# Reading a nanobody interface with a DUF961 protein

The starting design is a 114-residue nanobody set against strands and loops of its target, a DUF961 domain-containing protein from Bacillales.

Target sequence: MSINVRDLLDASKLGKKGLVVEAPEPYTKYENGEKTDEIAGYRYQVILSASTWDKISIKVEESSPSIKKEQFQNDNPIPVIMEDLSANAYVTRDRRVGLSFKANSIHPEK

Starting nanobody: QVQLQESGGGLVQAGGSLRLSCAASGSTIPLRLVGWYRQAPGKQREFVAISIRKVEYYAGSVKGRFTISRDNAKNTVYLQMNSLEPEDTAVYYCNVYRNGRDYWGQGTQVTVSA

Structure prediction before any mutation:
């Protein structure tokens, strides 16, 4: 099948606004199937407050996070804007289908 | 690993009230992000309420009637449901979110008769 699942998935209905609930955590690059020590970006835990209120993990390729731990004064969630949110499906080694999410940027709404 | 057990569901007449409880076990860390969702027969599970530390959010259909609360000393989450309507009939699920993972209870049935 020449159809790419990425081209069939449309994340725009999830909205651009969300709530970040904890400091993003770094994730590393993989080379030849193996984890390296190099940081590829940051993973954000986001509540989809503009749509389903589901909680998803979103990767952003960036050298530093847009939201730092210190910004969680009183542990309140931080409203954010997500730019170019996209989704892809993948098959695990256990032959289950998962979803992965990426965005070009995630930044505080103010 | 967190385990959740809901209780307090039942049959109630329209206009009545129920208080749901959700006991969390398997962790000593205070609950920070907790919620309630519900699923009526033949429908997708839908958001009811969520509490993130000191901030609470509600679905429009329940705002003003339902109140989420918690007792972190008891690791317990509550949902006070007032002015119940038949459309509130559903299985109600407690949810705890931590480290990118959702934990769910088995649900408690709430049935609101006309």
């Amino acid at each position: 099948m020449s159809i790419n699942v990425r081209d069939l998935l449309d994340a725009s209905k999830l909205g651009k606004k969300g709530l970040v609930v904890e400091a993003p955590e770094p994730y590393t690059k993989y080379e030849n199937g193996e984890k390296t020590d190099e940081i590829a970006g940051y993973r954000y835990q986001v509540i989809l407050s503009a749509s389903t209120w589901d909680k998803i993990s979103i990767k952003v390729e960036e050298s530093s996070p847009s939201i730092k731990k210190e910004q969680f004064q009183n542990d309140n969630p931080i409203p954010v804007i997500m730019e170019d949110l996209s989704a892809n499906a993948y098959v695990t080694r256990d032959r289950r289908v998962g979803l992965s999410f990426k965005a070009n940027s995630i930044h505080p709404e103010k | 690993q967190v385990q959740l057990q809901e209780s307090g569901g039942g049959l109630v007449q329209a206009g009545g009230s129920l208080r749901l409880s959700c006991a969390a076990s398997g962790s000593t860390i205070p609950l920070r992000l907790v919620g309630w969702y519900r699923q009526a027969p033949g429908k997708q599970r839908e958001f009811v309420a969520i509490s993130i530390r000191k901030v609470e959010y509600y679905a429009g259909s329940v705002k003003g009637r339902f109140t989420i609360s918690r007792d972190n000393a008891k690791n317990t989450v509550y949902l006070q449901m007032n002015s119940l309507e038949p459309e509130d009939t559903a299985v109600y699920y407690c949810n705890v979110y931590r480290n990118g993972r959702d934990y769910w209870g088995q649900g408690t049935q709430v049935t609101v008769s006309a």

Residues are numbered sequentially along each chain, not by an antibody scheme, and belong to the binder unless marked as the target's. All structures and effects on binding here are computational judgments of a predicted interface, not measurements.

CDR1 rests R32 on target D75 and L33 on target V21 and K55. In CDR2, I52 lies on target I47 and P77, and R53 forms a salt bridge with target D75. F47, I50 and Y57 gather around target W53. Framework residue Y37 and CDR3 residues N95, Y97 and D102 converge on target K55.

Each variant is built on and compared with the working design, the best so far. Its mutations are carried forward only if predicted binding improves.

## CDR2 between target W53 and P77

I50W + K54V is expected to leave binding about as it is. W50 trades packing on target W53 for packing on target I47 and a hydrogen bond to the backbone of target W53, while Y37 and N95 lose their bonds to target K55. Gains and losses may cancel. Position 54 only grazes target N76 either way.

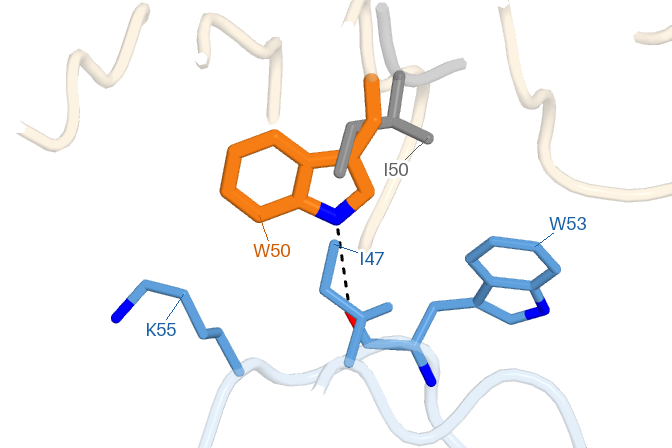
I50W near target I47, W53 and K55, with the old side chain in gray, the new one in orange and target residues in blue. In every panel, a dashed line is a polar contact in that particular model; the discussion ignores those that don't recur across predictions.

For I52M + K54N, predicted affinity increases, and this variant becomes the working design. The longer, flexible methionine leaves target I47 and spreads over target V21, D75, N76 and P77. N54 still hardly meets the target, and Y37 loses its bond to target K55. Broader packing is the likeliest explanation, though the mutations are not tested apart.

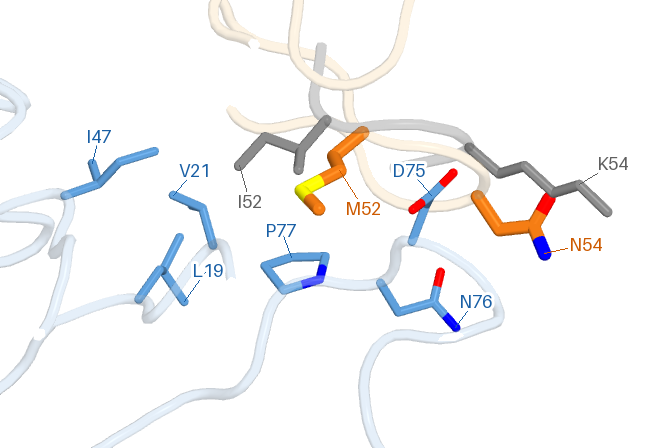
I52M + K54N near target V21, I47, D75, N76 and P77.

## CDR3 over target V21, E22 and K55

N95T + Y97D renders the binder less potent in the prediction. Y97 packs on target V21, E22 and K55 and hydrogen-bonds to that glutamate. D97 gains a salt bridge to target K55 but gives up the packing and puts negative charge beside target E22. T95 loses the bond that N95 makes to target K55. The new ion pair apparently cannot cover these costs.

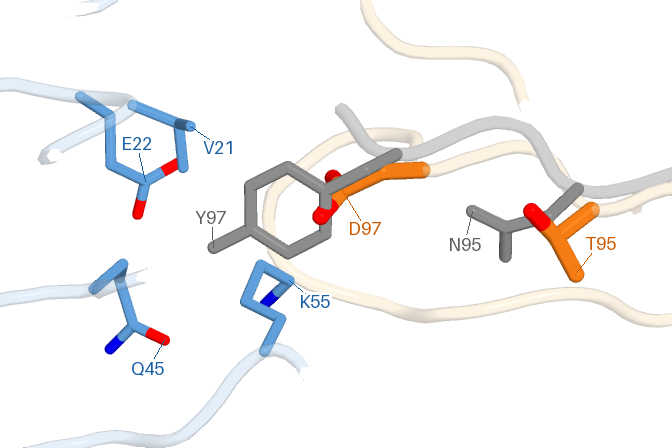
N95T + Y97D near target V21, E22 and K55.

With Y97L + R98F in place, predicted binding falls. Leucine touches the same target residues as tyrosine but cannot hydrogen-bond to target E22, and it offers a smaller surface. F98 merely brushes target E22, where R98 has no stable contact. Position 97 may prefer a broad aromatic ring.

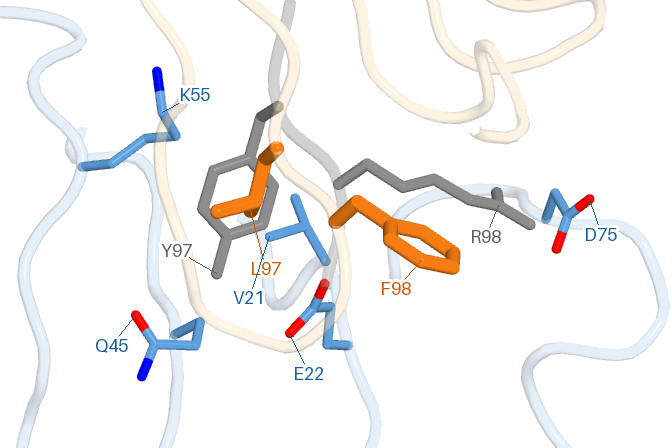
Y97L + R98F near target V21, E22, Q45 and K55.

## Target D75, V21 and K55

When introduced into this binder, R32K + R53A + D102E is predicted to impair binding severely. K32 still touches target D75 but lacks arginine's salt bridge there and its hydrogen bond to the backbone of target V21. A53 rests on target N76 and loses the bond to the backbone of target N74. E102 keeps its charge yet no longer pairs with target K55. Polar links fail at several sites, so no single mutation can be blamed.

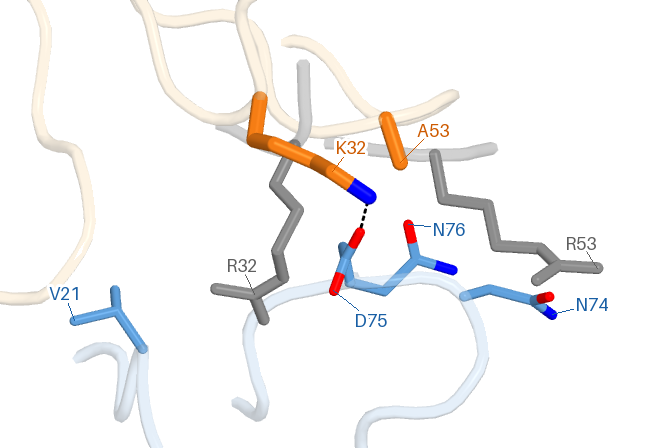
R32K + R53A near target V21, N74, D75 and N76.

When R53G + Y97W is modeled, the complex is stabilized, and this becomes the working design. G53 replaces arginine's contacts with a backbone-to-backbone hydrogen bond to target D75, and N54 gains a bond to target N76. W97 covers target V21, Q45 and K55, giving up the bond to target E22, while Y37 bonds to target K55 again. Glycine plausibly lets CDR2 settle closer as the larger ring adds surface, but their shares cannot be separated.

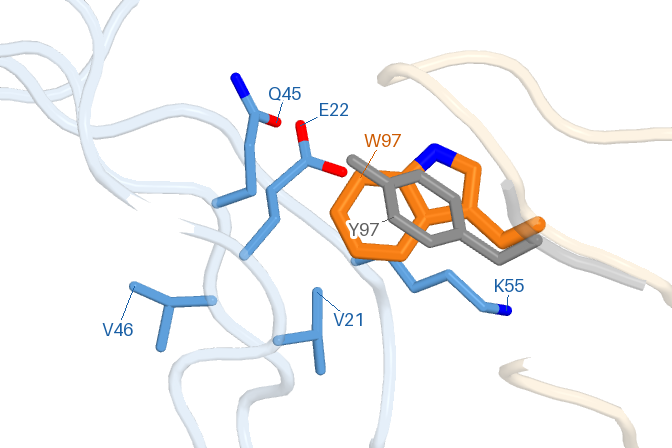
Y97W near target V21, E22, Q45 and K55.

L33V + N99M is expected to leave binding roughly unchanged. The shorter valine keeps target V21 but no longer reaches target I47 or K55, and position 99 remains peripheral. The G53 backbone bond and the D102 salt bridge disappear, perhaps offset by new packing of I50 on target I47 and Y57 on target P77.

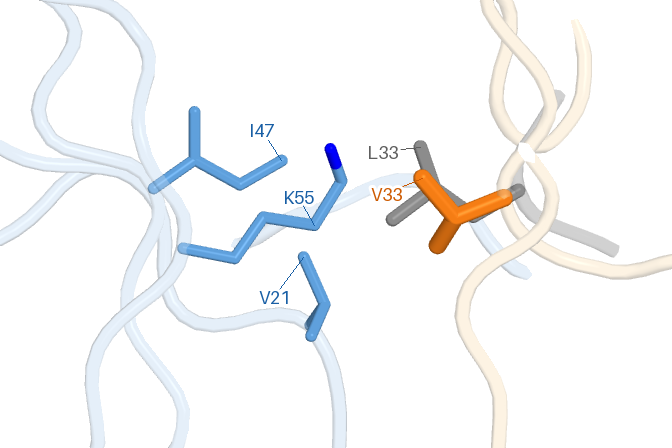
L33V near target V21, I47 and K55.

For N54L + V55Q + D102S, predicted affinity about matches the working design's. L54 keeps its backbone bond to target N76 and swaps a side-chain bond for packing on target N74. Q55 lies on target N76 and P77, as valine does. S102 gives up the salt bridge to target K55, which suggests that this pairing is dispensable here.

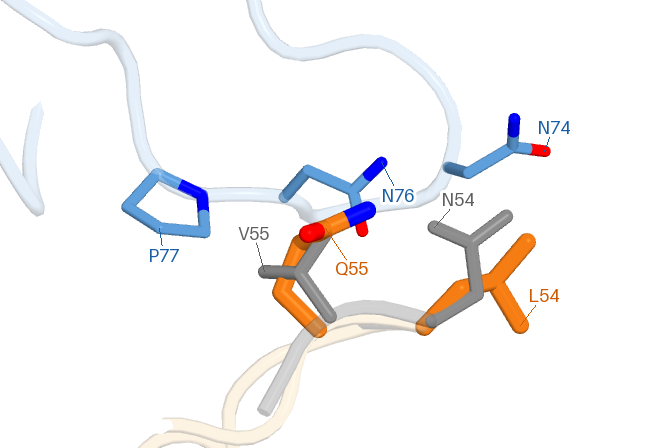
N54L + V55Q near target N74, N76 and P77.

R32K + G53Q renders the binder less potent in the model. K32 keeps the salt bridge to target D75 but again misses the backbone of target V21. Q53 packs on target D75 in place of glycine's backbone bond. Charge alone may not substitute for arginine's forked set of hydrogen-bond donors, although position 53 could equally carry the cost.

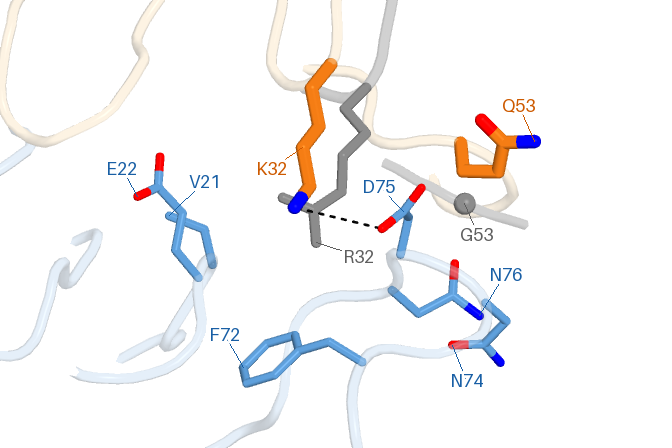
R32K + G53Q near target V21, N74, D75 and N76.

## CDR2 and its neighbors from target L19 to N76

With G53F + D102R in place, predicted binding falls sharply. The complex cannot be modeled reliably, so the new contacts are unknown. A bulky ring replaces the glycine that lies against target D75, and a positive charge replaces the partner of target K55. Crowding and repulsion are both plausible.

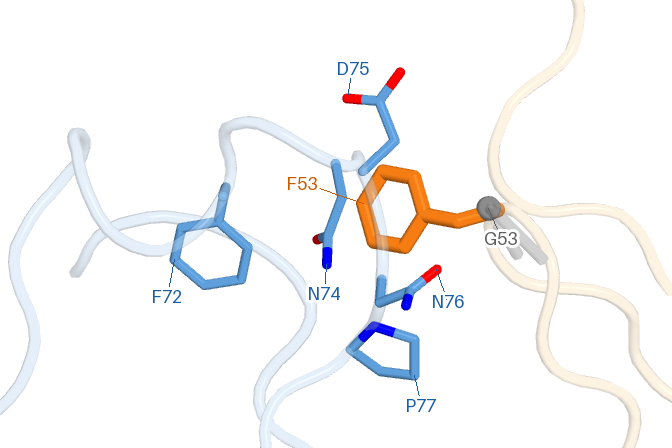
G53F near target N74, D75, N76 and P77, with the variant laid onto the earlier design's pose.

When introduced into this binder, N54G + N99L has little predicted effect on binding. G54 loses the side-chain bond to target N76 but keeps the backbone one, suggesting that the main chain matters more here. L99 makes no lasting contact, and N99 only skims target E22.

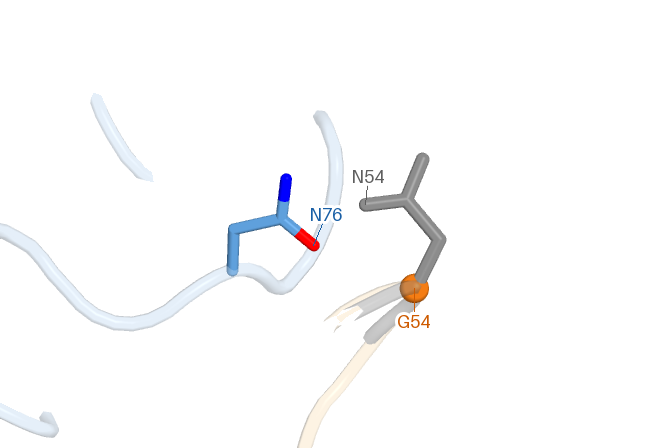
N54G beside target N76.

When I50P + G53D + Y57F is modeled, the complex is greatly destabilized, with no trustworthy placement of the binder. In the working design, I50 and Y57 pack on target W53 and G53 bonds to target D75. Proline may distort the strand entering CDR2, and D53 may repel the target aspartate, but these remain guesses from general chemistry.

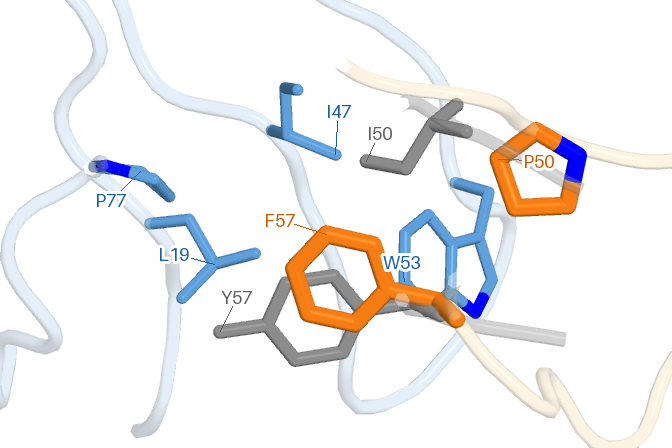
I50P + Y57F near target L19, I47, W53 and P77.

R32N + L33R + Y57Q is expected to weaken binding greatly. N32 reduces the salt bridge with target D75 to a hydrogen bond. R33 takes over the bond to the backbone of target V21 but abandons target I47 and K55, and Q57 loses target L19. G53 and N54 also lose bonds to the target loop. Replacing hydrophobic packing with polar side chains probably contributes.

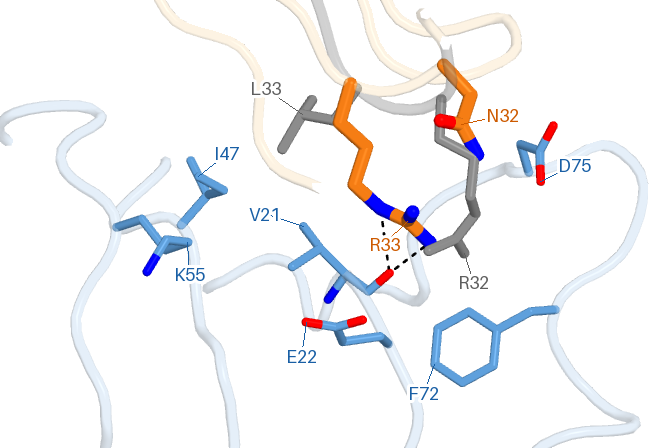
R32N + L33R near target V21, I47, K55 and D75.

## Target Q45, E22 and the N74–P77 loop

For N95S + G100L, predicted affinity stays near that of the working design. S95 is apparently too short to bond to target K55, and Y37 loses its bond there too. L100 reaches target Q45, where glycine offers nothing, and R32 and W97 gain polar contacts with target E22. The exchanges seem to balance.

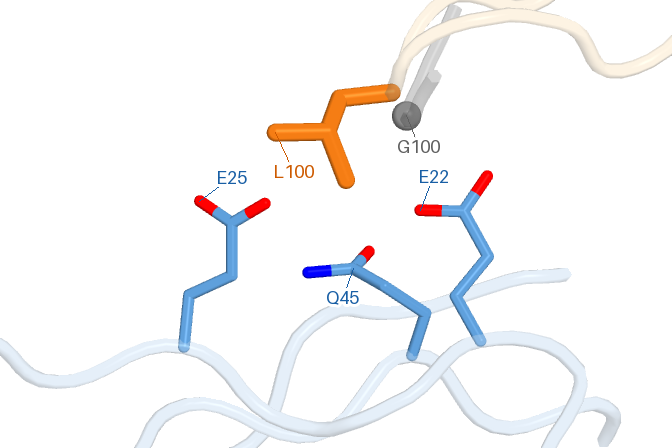
G100L near target E22, E25 and Q45.

R32N + M52F renders the binder less potent, by prediction. F52 covers the same target residues as methionine. N32, however, scarcely reaches target D75, losing both the salt bridge and the bond to the backbone of target V21. The contacts point to position 32, although the rigid ring may also fit less well.

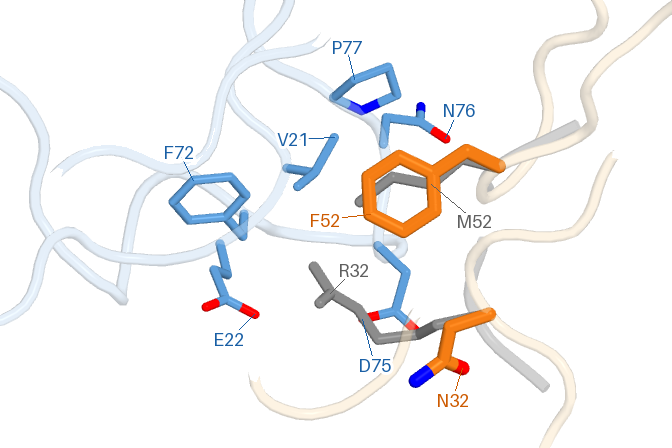
R32N + M52F near target V21, D75, N76 and P77.

With M52V + Y57F + G100R in place, predicted binding rises, and this becomes the working design. R100 forms a salt bridge with target E25 and packs on target Q45 and R43, despite the latter's like charge. F57 adds target P77 to its contacts with target L19 and W53, while V52 retains only target P77. R32 switches its salt bridge from target D75 to E22, and G53 loses its backbone bond. The new reach of R100 is an attractive explanation, though it is not isolated. F57 itself is evidently tolerable.

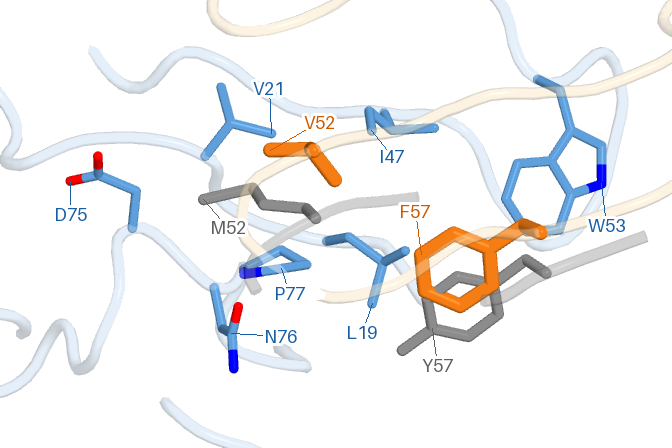
M52V + Y57F near target L19, V21, W53, D75 and P77.

When introduced into this binder, R32L + N54Y is predicted to impair binding. L32 packs on target D75 but can make neither the salt bridge to target E22 nor the side-chain bond to the backbone of target V21. Y54 keeps its backbone bond to target N76 and adds packing on target N74. Since position 54 accepts other changes, losing arginine is the likelier cause.

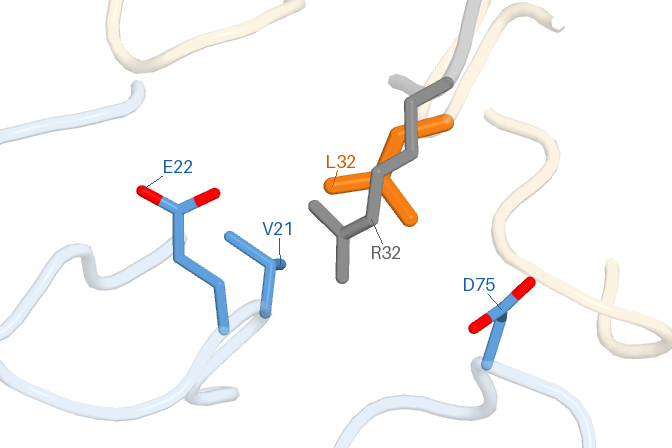
R32L near target V21, E22 and D75.

When N54I + N95D is modeled, the complex is essentially unaffected. I54 preserves the backbone bond to target N76 and packs on target N74. D95 turns the hydrogen bond with target K55 into a salt bridge, while L33 and I50 leave target I47. With D102 already paired to that lysine, another acid may add little.

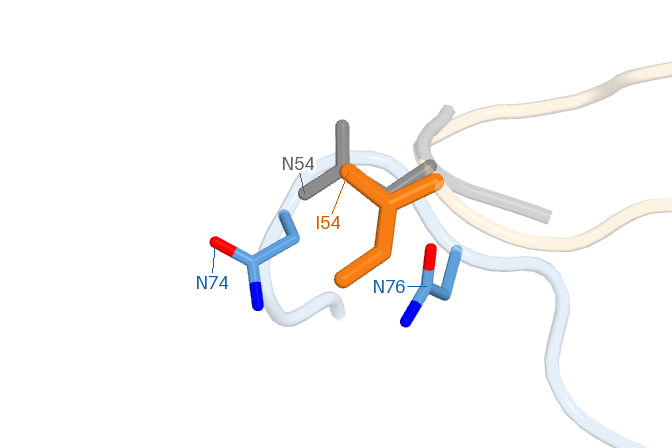
N54I near target N74 and N76.

## What this target wants

The best design carries I52V + R53G + K54N + Y57F + Y97W + G100R. It is predicted to bind far better than the starting design, with a confidently modeled interface.

Final nanobody: QVQLQESGGGLVQAGGSLRLSCAASGSTIPLRLVGWYRQAPGKQREFVAISVGNVEFYAGSVKGRFTISRDNAKNTVYLQMNSLEPEDTAVYYCNVWRNRRDYWGQGTQVTVSA

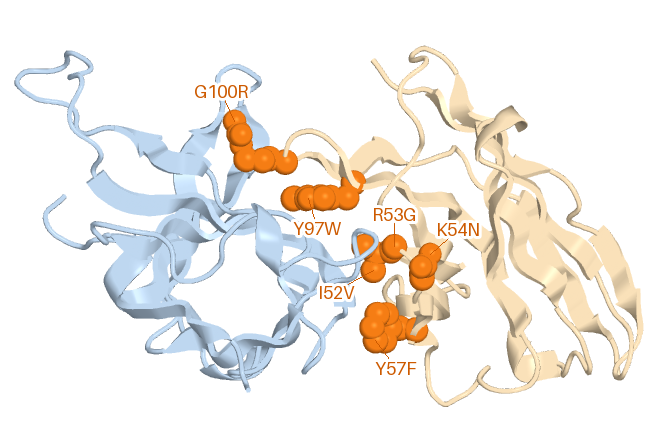
The final complex, with the target in pale blue, the binder in pale orange and side chains that differ from the start as orange spheres.

The predictions favor arginine at binder position 32, bonding to the backbone of target V21 and pairing with target E22 or D75. Every variant replacing it fares worse, though always alongside other mutations. They also favor an aromatic ring at 97 against target K55, with Y37, N95 and D102 as that lysine's polar partners, and arginine at 100 reaching target E25.

Hydrophobic side chains suit positions 33, 47, 50 and 52, with an aromatic at 57, together covering target L19, V21, I47, W53 and P77. Glycine is favored at 53, beside the target loop. Position 54 works mainly through its backbone and, like 99, accepts varied side chains.

The changes to avoid, all judged in combination, are replacing R32 or G53, losing the ring at 57 or 97, proline at 50, and positive charge near target K55 at 33 or 102.